Side chain preferences of a minibinder against y4pG/y4sC

The target is the uncharacterized protein y4pG/y4sC from Sinorhizobium fredii.

Target sequence: MGSAVLLRDDFDGAALRQLARQTKDANQARRLLALAAIYDGGPRSDAARIGSVTLQIVRDWVLRFNARGPDGLVNGKAPGGRAKLNAAQRQALAKVVESGPIPAIHGVVRWRRKDLVQWIFQEFRISMDETTVGRELKALGFAKLSARPRHYAQNELEVDAFKKTSPPLWRKSEAGSRKARTSNSGGPTKRA

Starting binder sequence: PRLSAEHIAFVRRVARINGPSARYAEDVLLVLRAALDSDDGDAGREAAAEFLRQWVRMNGSGVSAEEVERLARGLVQ

Predicted complex (target, then binder):
């Protein structure tokens, strides 16, 4: 499509200005304020004037912000690689991990990292290795999959209790849905 | 080293010539404040000065290079 790339719909100009007031990264503040002008309905040329850059650079900022949110507007590379999942994708990953697999649908009874690699590719078309999946899960606060599987403390009572309580959430009802829901895609780390 | 009344008046004047409103000037002033308030003191003041120079280069037709440099140096000290 030749039209201008739209900004993600889970932020607005007020949110970006608030973030700009809070950050001590001057480059991030400048870029947030430029994009806020676009959210306010202004032309991309106003964003370029605020950011003191060309329109081509404003387009780059839009792409980076759509991909990574506010963290996409800092200089430098994130340690540990690039974030590949957006906020909605991270939230979907968190939900499917928290619910657990449904054996009749997913073919497994526990989420191993390699199973999640395949799930992420099927759902998002993103290729991510097991180490990166583990890092994403840890950043989301999960440890339940990673505790060394002890394979039998006792099985029948505990396992049955909650596998059937969680319906599958994501497969069908999310297909046409849309918005990248932001959660926090990573703590702000002040590294130059 | 800080954002003086002279800096504020200068930014508003340049924005009026080349920008749409006082709100636009306020966004530029917020960028300068963020750089001056950064945890990295001297680097933050230098970033503010460089942003002001770049912003005027892109937006400030008719502004003398001497005026910009004097104001930018004022942010550093």
């Amino acid at each position: 499509m030749g039209s201008a790339v739209l900004l993600r719909d889970d932020f607005d100009g007020a949110a970006l200005r608030q973030l700009a007031r809070q950050t001590k990264d001057a480059n991030q503040a400048r870029r947030l304020l430029a994009l806020a002008a676009i959210y306010d309905g202004g032309p991309r040329s106003d964003a370029a004037r605020i950011g003191s850059v060309t329109l081509q650079i404003v387009r780059d900022w839009v792409l980076r912000f759509n991909a990574r949110g506010p963290d996409g507007l800092v200089n430098g590379k994130a340690p540990g690689g690039r974030a590949k999942l957006n906020a909605a994708q991270r939230q979907a990953l968190a939900k499917v991990v928290e619910s657990g697999p449904i054996p009749a649908i997913h073919g497994v009874v526990r989420w191993r990292r390699k199973d999640l690699v395949q799930w992420i590719f099927q759902e998002f078309r993103i290729s991510m290795d097991e180490t990166t999946v583990g890092r994403e899960l840890k950043a989301l606060g999960f440890a339940k999959l990673s505790a060394r599987p002890r394979h039998y403390a006792q099985n029948e009572l505990e396992v049955d209790a909650f596998k059937k309580t969680s319906p599958p959430l994501w497969r069908k009802s999310e297909a046409g849905s849309r918005k990248a829901r932001t959660s926090n895609s990573g703590g702000p780390t002040k590294r130059a | 080293p800080r954002l003086s009344a002279e800096h504020i008046a200068f930014v508003r004047r340049v924005a009026r010539i080349n920008g749409p409103s006082a709100r636009y000037a306020e966004d530029v002033l917020l960028v300068l404040r963020a750089a001056l308030d950064s945890d990295d003191g001297d680097a933050g003041r230098e970033a503010a000065a460089e942003f002001l120079r770049q912003w005027v280069r892109m937006n400030g037709s008719g502004v003398s290079a001497e005026e910009v440099e004097r104001l930018a140096r004022g942010l550093v000290q």

All structures and effects described here are computed predictions, and none has been confirmed by experiment.

The starting binder serves as the first template, the design to which mutations are made until a better one replaces it. V31L enlarges a helix 2 valine that rests against target R30. With V31L, the binder is predicted to hold the target less firmly, so valine stays. Leucine reaches target A29 and L33 as well, but binder F51 loses its contact with target R30. The longer side chain may disturb the packing around it.

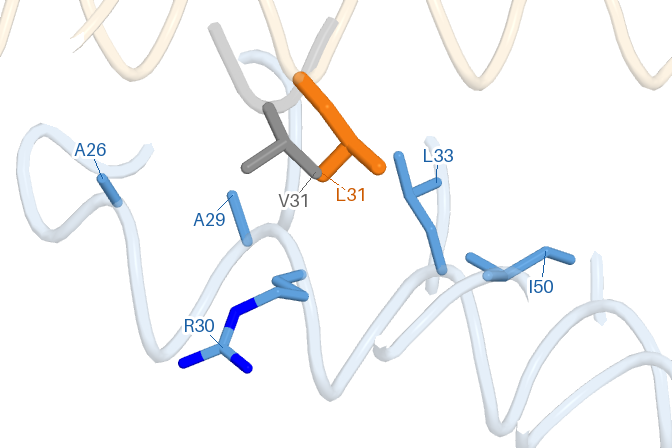
V31L beside target A29, R30 and L33, with the old side chain in gray, the new one in orange and target residues in blue. The close-ups each come from a single predicted structure, whose polar contacts are dashed; the text goes by what most predictions agree on, which may be fewer bonds.

Y24L replaces a helix 2 tyrosine that lies against target R49 and I50. Introducing it decreases the predicted affinity, and the template is unchanged. Leucine only grazes target I50, the binder shifts, and the salt bridge from binder R23 to target D40 disappears. The broad ring probably helps seat the helix.

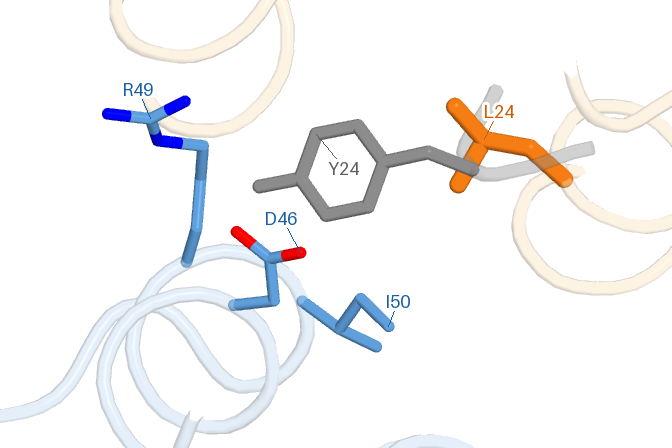
Y24L with target D46, R49 and I50.

S38D puts a negative charge on a binder loop, where serine makes glancing contact with target K24. With S38D, the computed affinity falls, and serine is kept. The binder can no longer be placed reliably, so the contacts offer no explanation. A nearby lysine is evidently no guarantee that an acid will help.

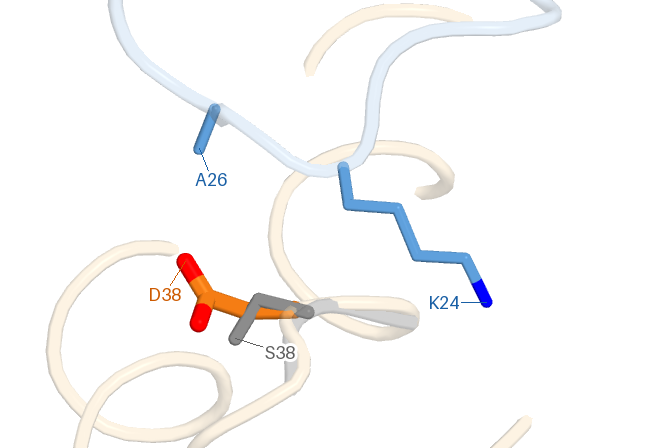
S38D with target K24 and A26.

D27F replaces a helix 2 aspartate that forms a salt bridge with target R17 and touches target L33. In this design, predicted recognition of the target is far poorer, and the mutation is dropped. No dependable binding arrangement emerges. Loss of the charge pair is a likely cause, although the bulk of the ring could also matter.

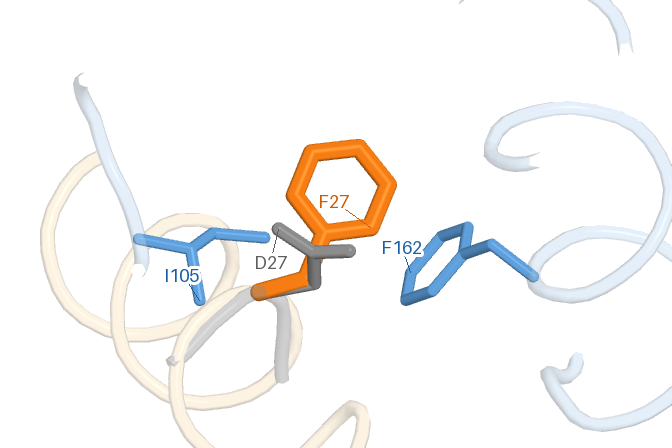
D27F with target I105 and F162.

A35M lengthens a helix 2 alanine that just reaches target A26. Against the template, the predicted binding outcome is a wash, and alanine remains. Methionine makes fuller contact with target A26, but binder R23 loses its salt bridge to target D40 and binder L30 draws away from target R21. The gains and losses may cancel.

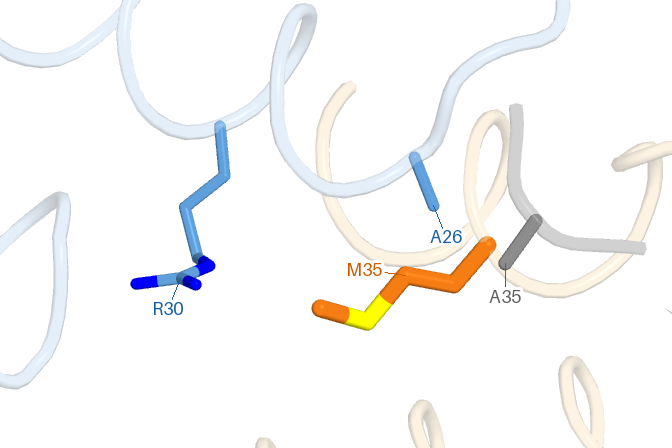
A35M with target A26 and R30.

D27M exchanges the aspartate paired with target R17 for a flexible, uncharged side chain. The binder is predicted to hold the target far less firmly, so aspartate stays. Again its placement is uncertain. Since a pliable chain fares as poorly as a rigid ring, the missing negative charge is the simplest explanation for both.

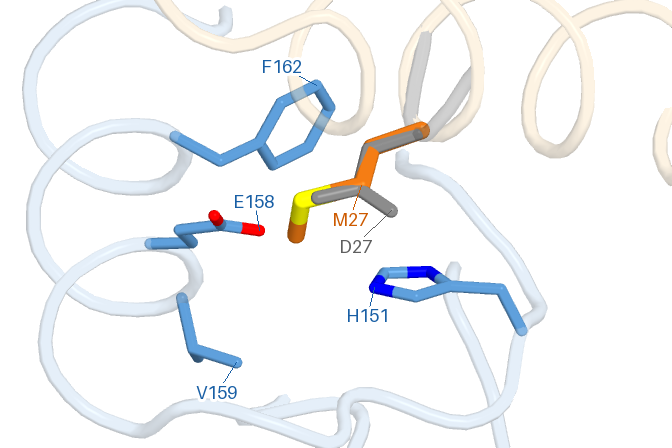
D27M with target H151, E158, V159 and F162.

L30F puts a ring in place of the helix 2 leucine that sits against target R21 and L33. Introducing it sharply decreases the predicted affinity, and leucine is retained. The model yields no trustworthy complex to inspect, but the space between these target residues may be too tight for phenylalanine.

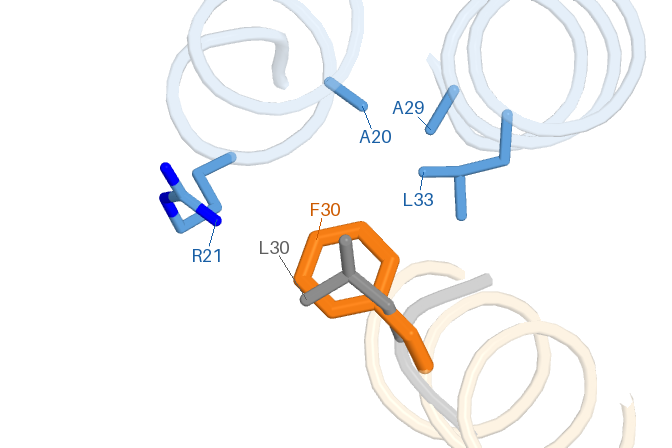
L30F with target A20, R21, A29 and L33.

F51Y adds a hydroxyl to a helix 3 ring that contacts target R30 and S52. With F51Y, the predicted affinity rises, and this design becomes the template. Tyrosine keeps both contacts and forms a hydrogen bond to the backbone of target I50, while binder R23 settles against target R17. A neutral polar group seems to suit this spot, where the target's backbone is accessible.

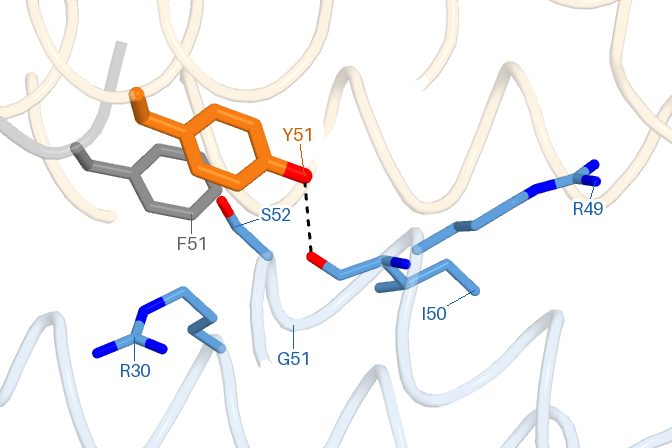
F51Y with target R30, I50 and S52.

A34F greatly enlarges a helix 2 alanine that lightly touches target A26 and A29. Modelled recognition is much poorer in this design, which is set aside. The binder finds no well-defined position on the target. The alanine probably faces the target helix too closely to leave room for a ring.

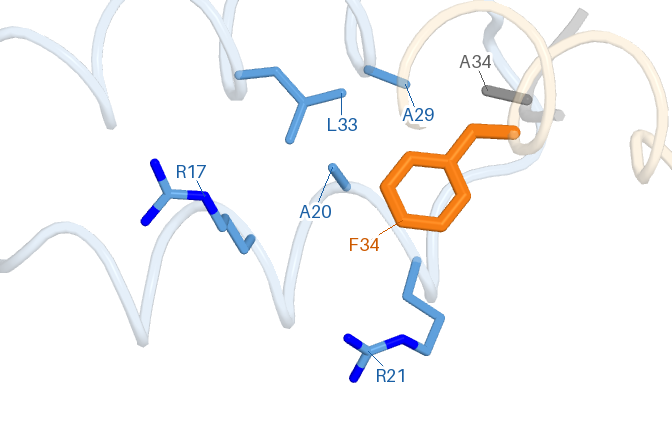
A34F with target R21, A29 and L33.

A35F makes the same substitution one residue along, at the alanine that skims target A26. The predicted binding outcome is a gain, and A35F joins F51Y in the template. The ring lies across target A26, N27 and R30, and binder D27 gains a contact with target I50. A flat aromatic face apparently covers this patch better than methionine, which engaged only target A26.

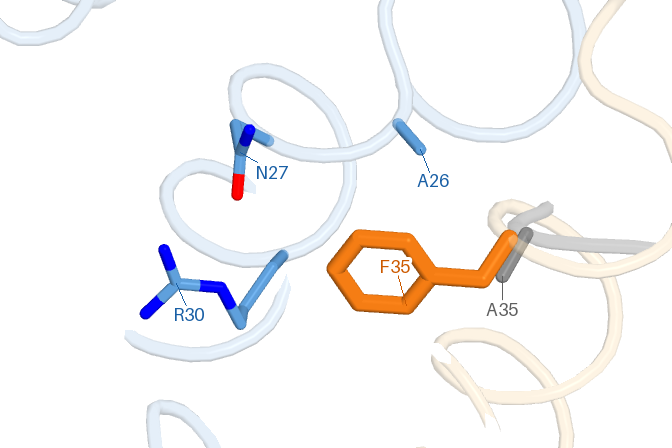
A35F with target A26, N27 and R30.

N59T alters a helix 3 asparagine that leans on target R49 and hydrogen bonds to it. With N59T, the binder is expected to hold the target more firmly, and the mutation is carried forward. Threonine hardly reaches that arginine, and binder N18 also loses a hydrogen bond to it. However, binder M58 now meets target R49, and binder P20 meets target D46. The shorter side chain may let these other residues fit more closely.

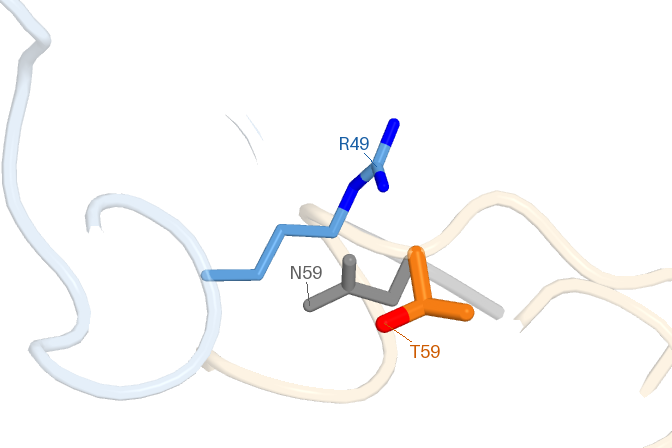
N59T with target R49.

Y51E puts an acid in place of the tyrosine that touches target R30, I50 and S52 and bonds to the I50 backbone. Introducing it decreases the computed affinity, so tyrosine stays. Glutamate trades those contacts for a hydrogen bond to target S52, and binder P20 and M58 lose their contacts with target D46 and R49, respectively. The cost of partly burying a charge may be responsible, despite the nearby target R30.

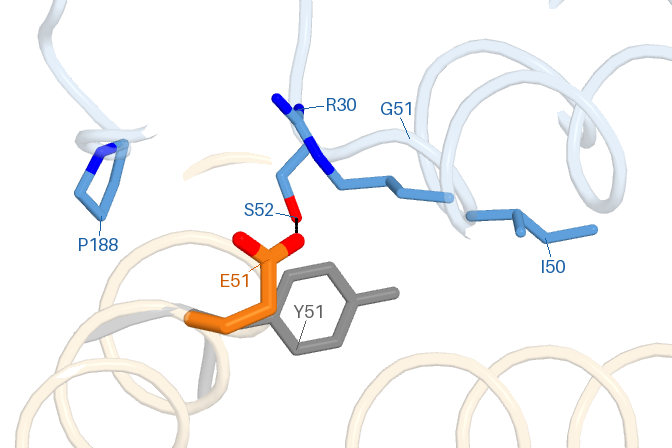
Y51E with target R30, I50 and S52.

Y24L is now made in the F51Y/A35F/N59T template, where the tyrosine still rests on target R49 and I50. The predicted affinity falls, and the mutation is again left out. This time leucine contacts target D46, R49 and I50, but binder L30 parts from target R21 and binder F35 from target R30. Both results suggest that tyrosine helps position helix 2 as a whole.

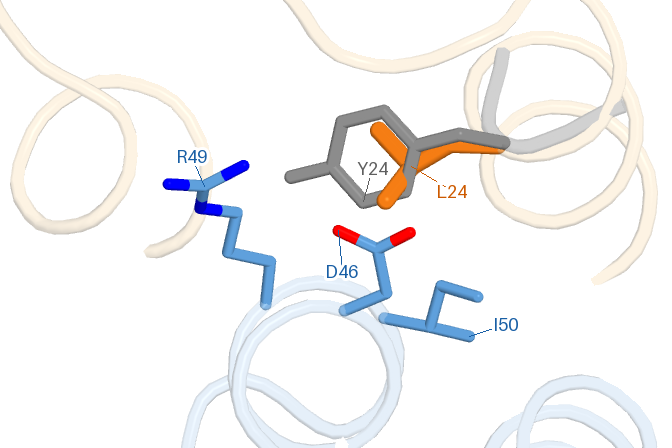
Y24L in the later template, with target D46, R49 and I50.

V31I adds a carbon to the valine that now contacts target R30 and L33. Predicted recognition is intact but no better, so the template keeps valine. Isoleucine preserves both contacts and reaches target I50, while other contacts come and go. Like valine and unlike leucine, it branches next to the backbone, which may be the shape this site accepts.

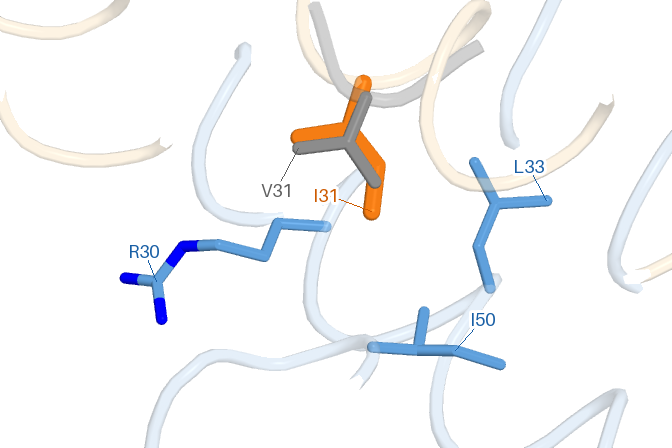
V31I with target R30, L33 and I50.

A5E places an acid on helix 1, at an alanine with no lasting target contact. The computed binding outcome is essentially a tie, and the mutation is not kept. Glutamate also stays clear of the target, which probably explains the result, although some contacts rearrange around target D46 and R49.

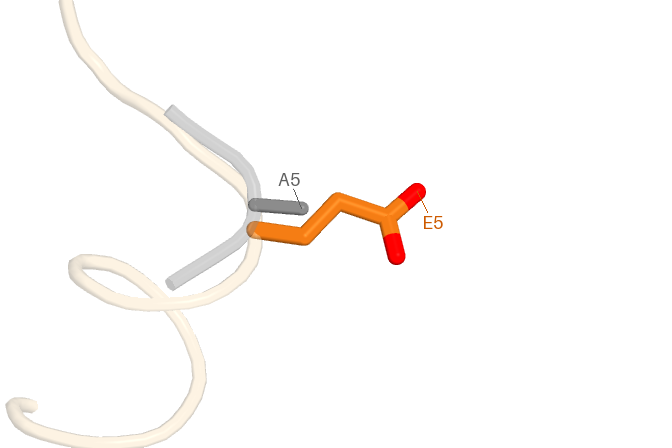
A5E, with no target residue near enough to be drawn.

Y51N substitutes a small amide for the ring that contacts target R30, I50 and S52. The binder is predicted to hold the target about as firmly, and tyrosine remains. Asparagine only brushes target R30, G51 and S52, while binder Y24 gains contact with target D46 and binder V28 with target I50. The ring and its hydrogen bond thus appear dispensable in this template. Being polar but uncharged may be what separates tyrosine and asparagine from phenylalanine and glutamate.

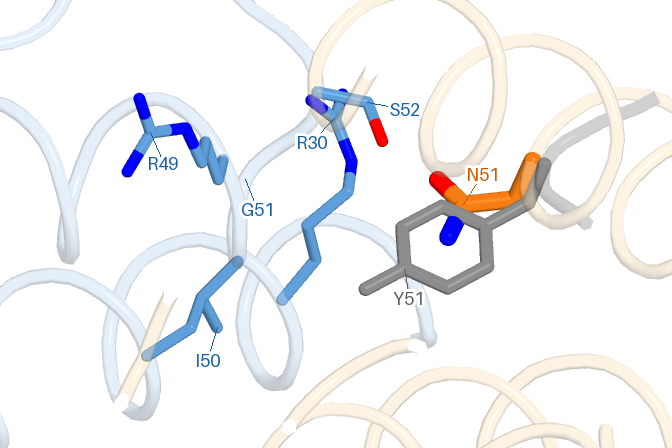
Y51N with target R30, I50, G51 and S52.

V31M puts a long, unbranched chain where valine meets target R30 and L33. Introducing it greatly decreases the predicted affinity, and the design is discarded. There is no reliable complex from which to read contacts. Together with leucine and isoleucine, the result suggests a confined site that favors compact side chains branched near the backbone.

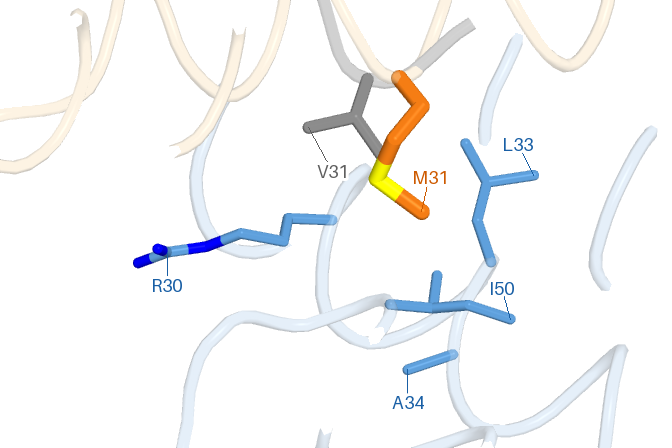
V31M with target R30, L33, A34 and I50.

Q54L replaces a helix 3 glutamine that hydrogen bonds to target S52. With Q54L, the modelled affinity stays about where it was, and the template is unchanged. Leucine scarcely touches the serine, but binder M58 gains a backbone hydrogen bond with target R49. Either the glutamine's bond contributes little or the new one makes up for it.

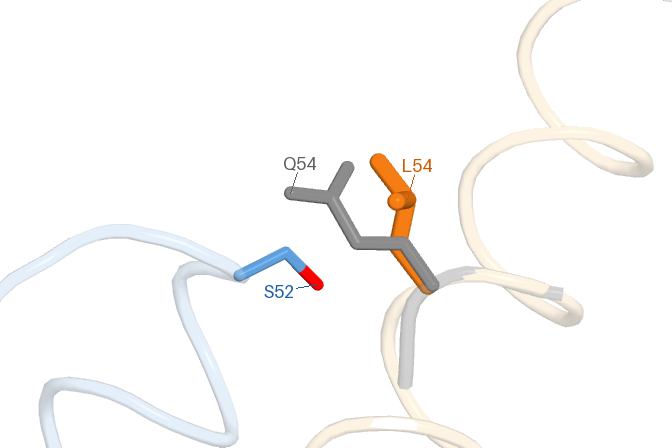
Q54L with target S52.

P20Y changes a binder loop proline that rests against target D46. Predicted recognition is slightly better, and this design becomes the template. Tyrosine keeps that contact and also lies against target R49, forming a hydrogen bond to it. Binder M58 gains a backbone hydrogen bond with the same arginine, and binder Y24 reaches target D46. Fuller coverage of this patch plausibly accounts for the small gain.

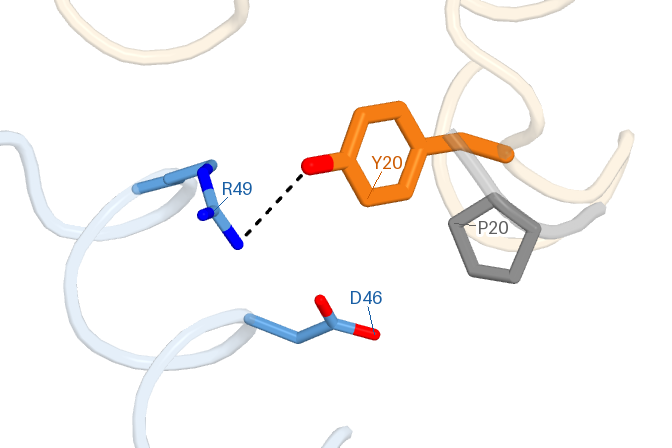
P20Y with target D46 and R49.

The best design overall is P20Y/A35F/F51Y/N59T. It is predicted to bind far better than the starting binder, and its interface is modelled with confidence.

Final binder sequence: PRLSAEHIAFVRRVARINGYSARYAEDVLLVLRAFLDSDDGDAGREAAAEYLRQWVRMTGSGVSAEEVERLARGLVQ

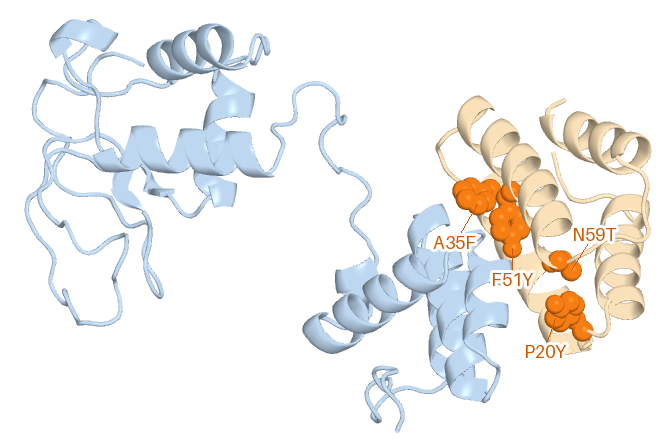
The whole final complex, with the target in pale blue, the binder in pale orange and the side chains that differ from the start as orange spheres.

The predictions favor a binder whose helix 2 carries the center of the interface. That means aspartate at position 27 to pair with target R17, tyrosine at 24 against target R49 and I50, leucine at 30 against target R21 and L33, and valine or isoleucine at 31 against target R30 and L33. Beside target A26, binder position 34 does better with a small side chain, whereas 35 benefits from an aromatic ring.

Around this center, the predictions favor an uncharged polar residue at binder position 51, near target I50 and S52, and threonine over asparagine at 59. By a smaller margin they favor tyrosine at 20, covering target D46 and R49. Binder positions 5 and 54 tolerate the mutations tried. The changes to avoid are removing the charge at 27, placing a ring at 30 or 34, using leucine or methionine at 31, trading the tyrosine at 24 for leucine, and adding an acid at 38 or 51.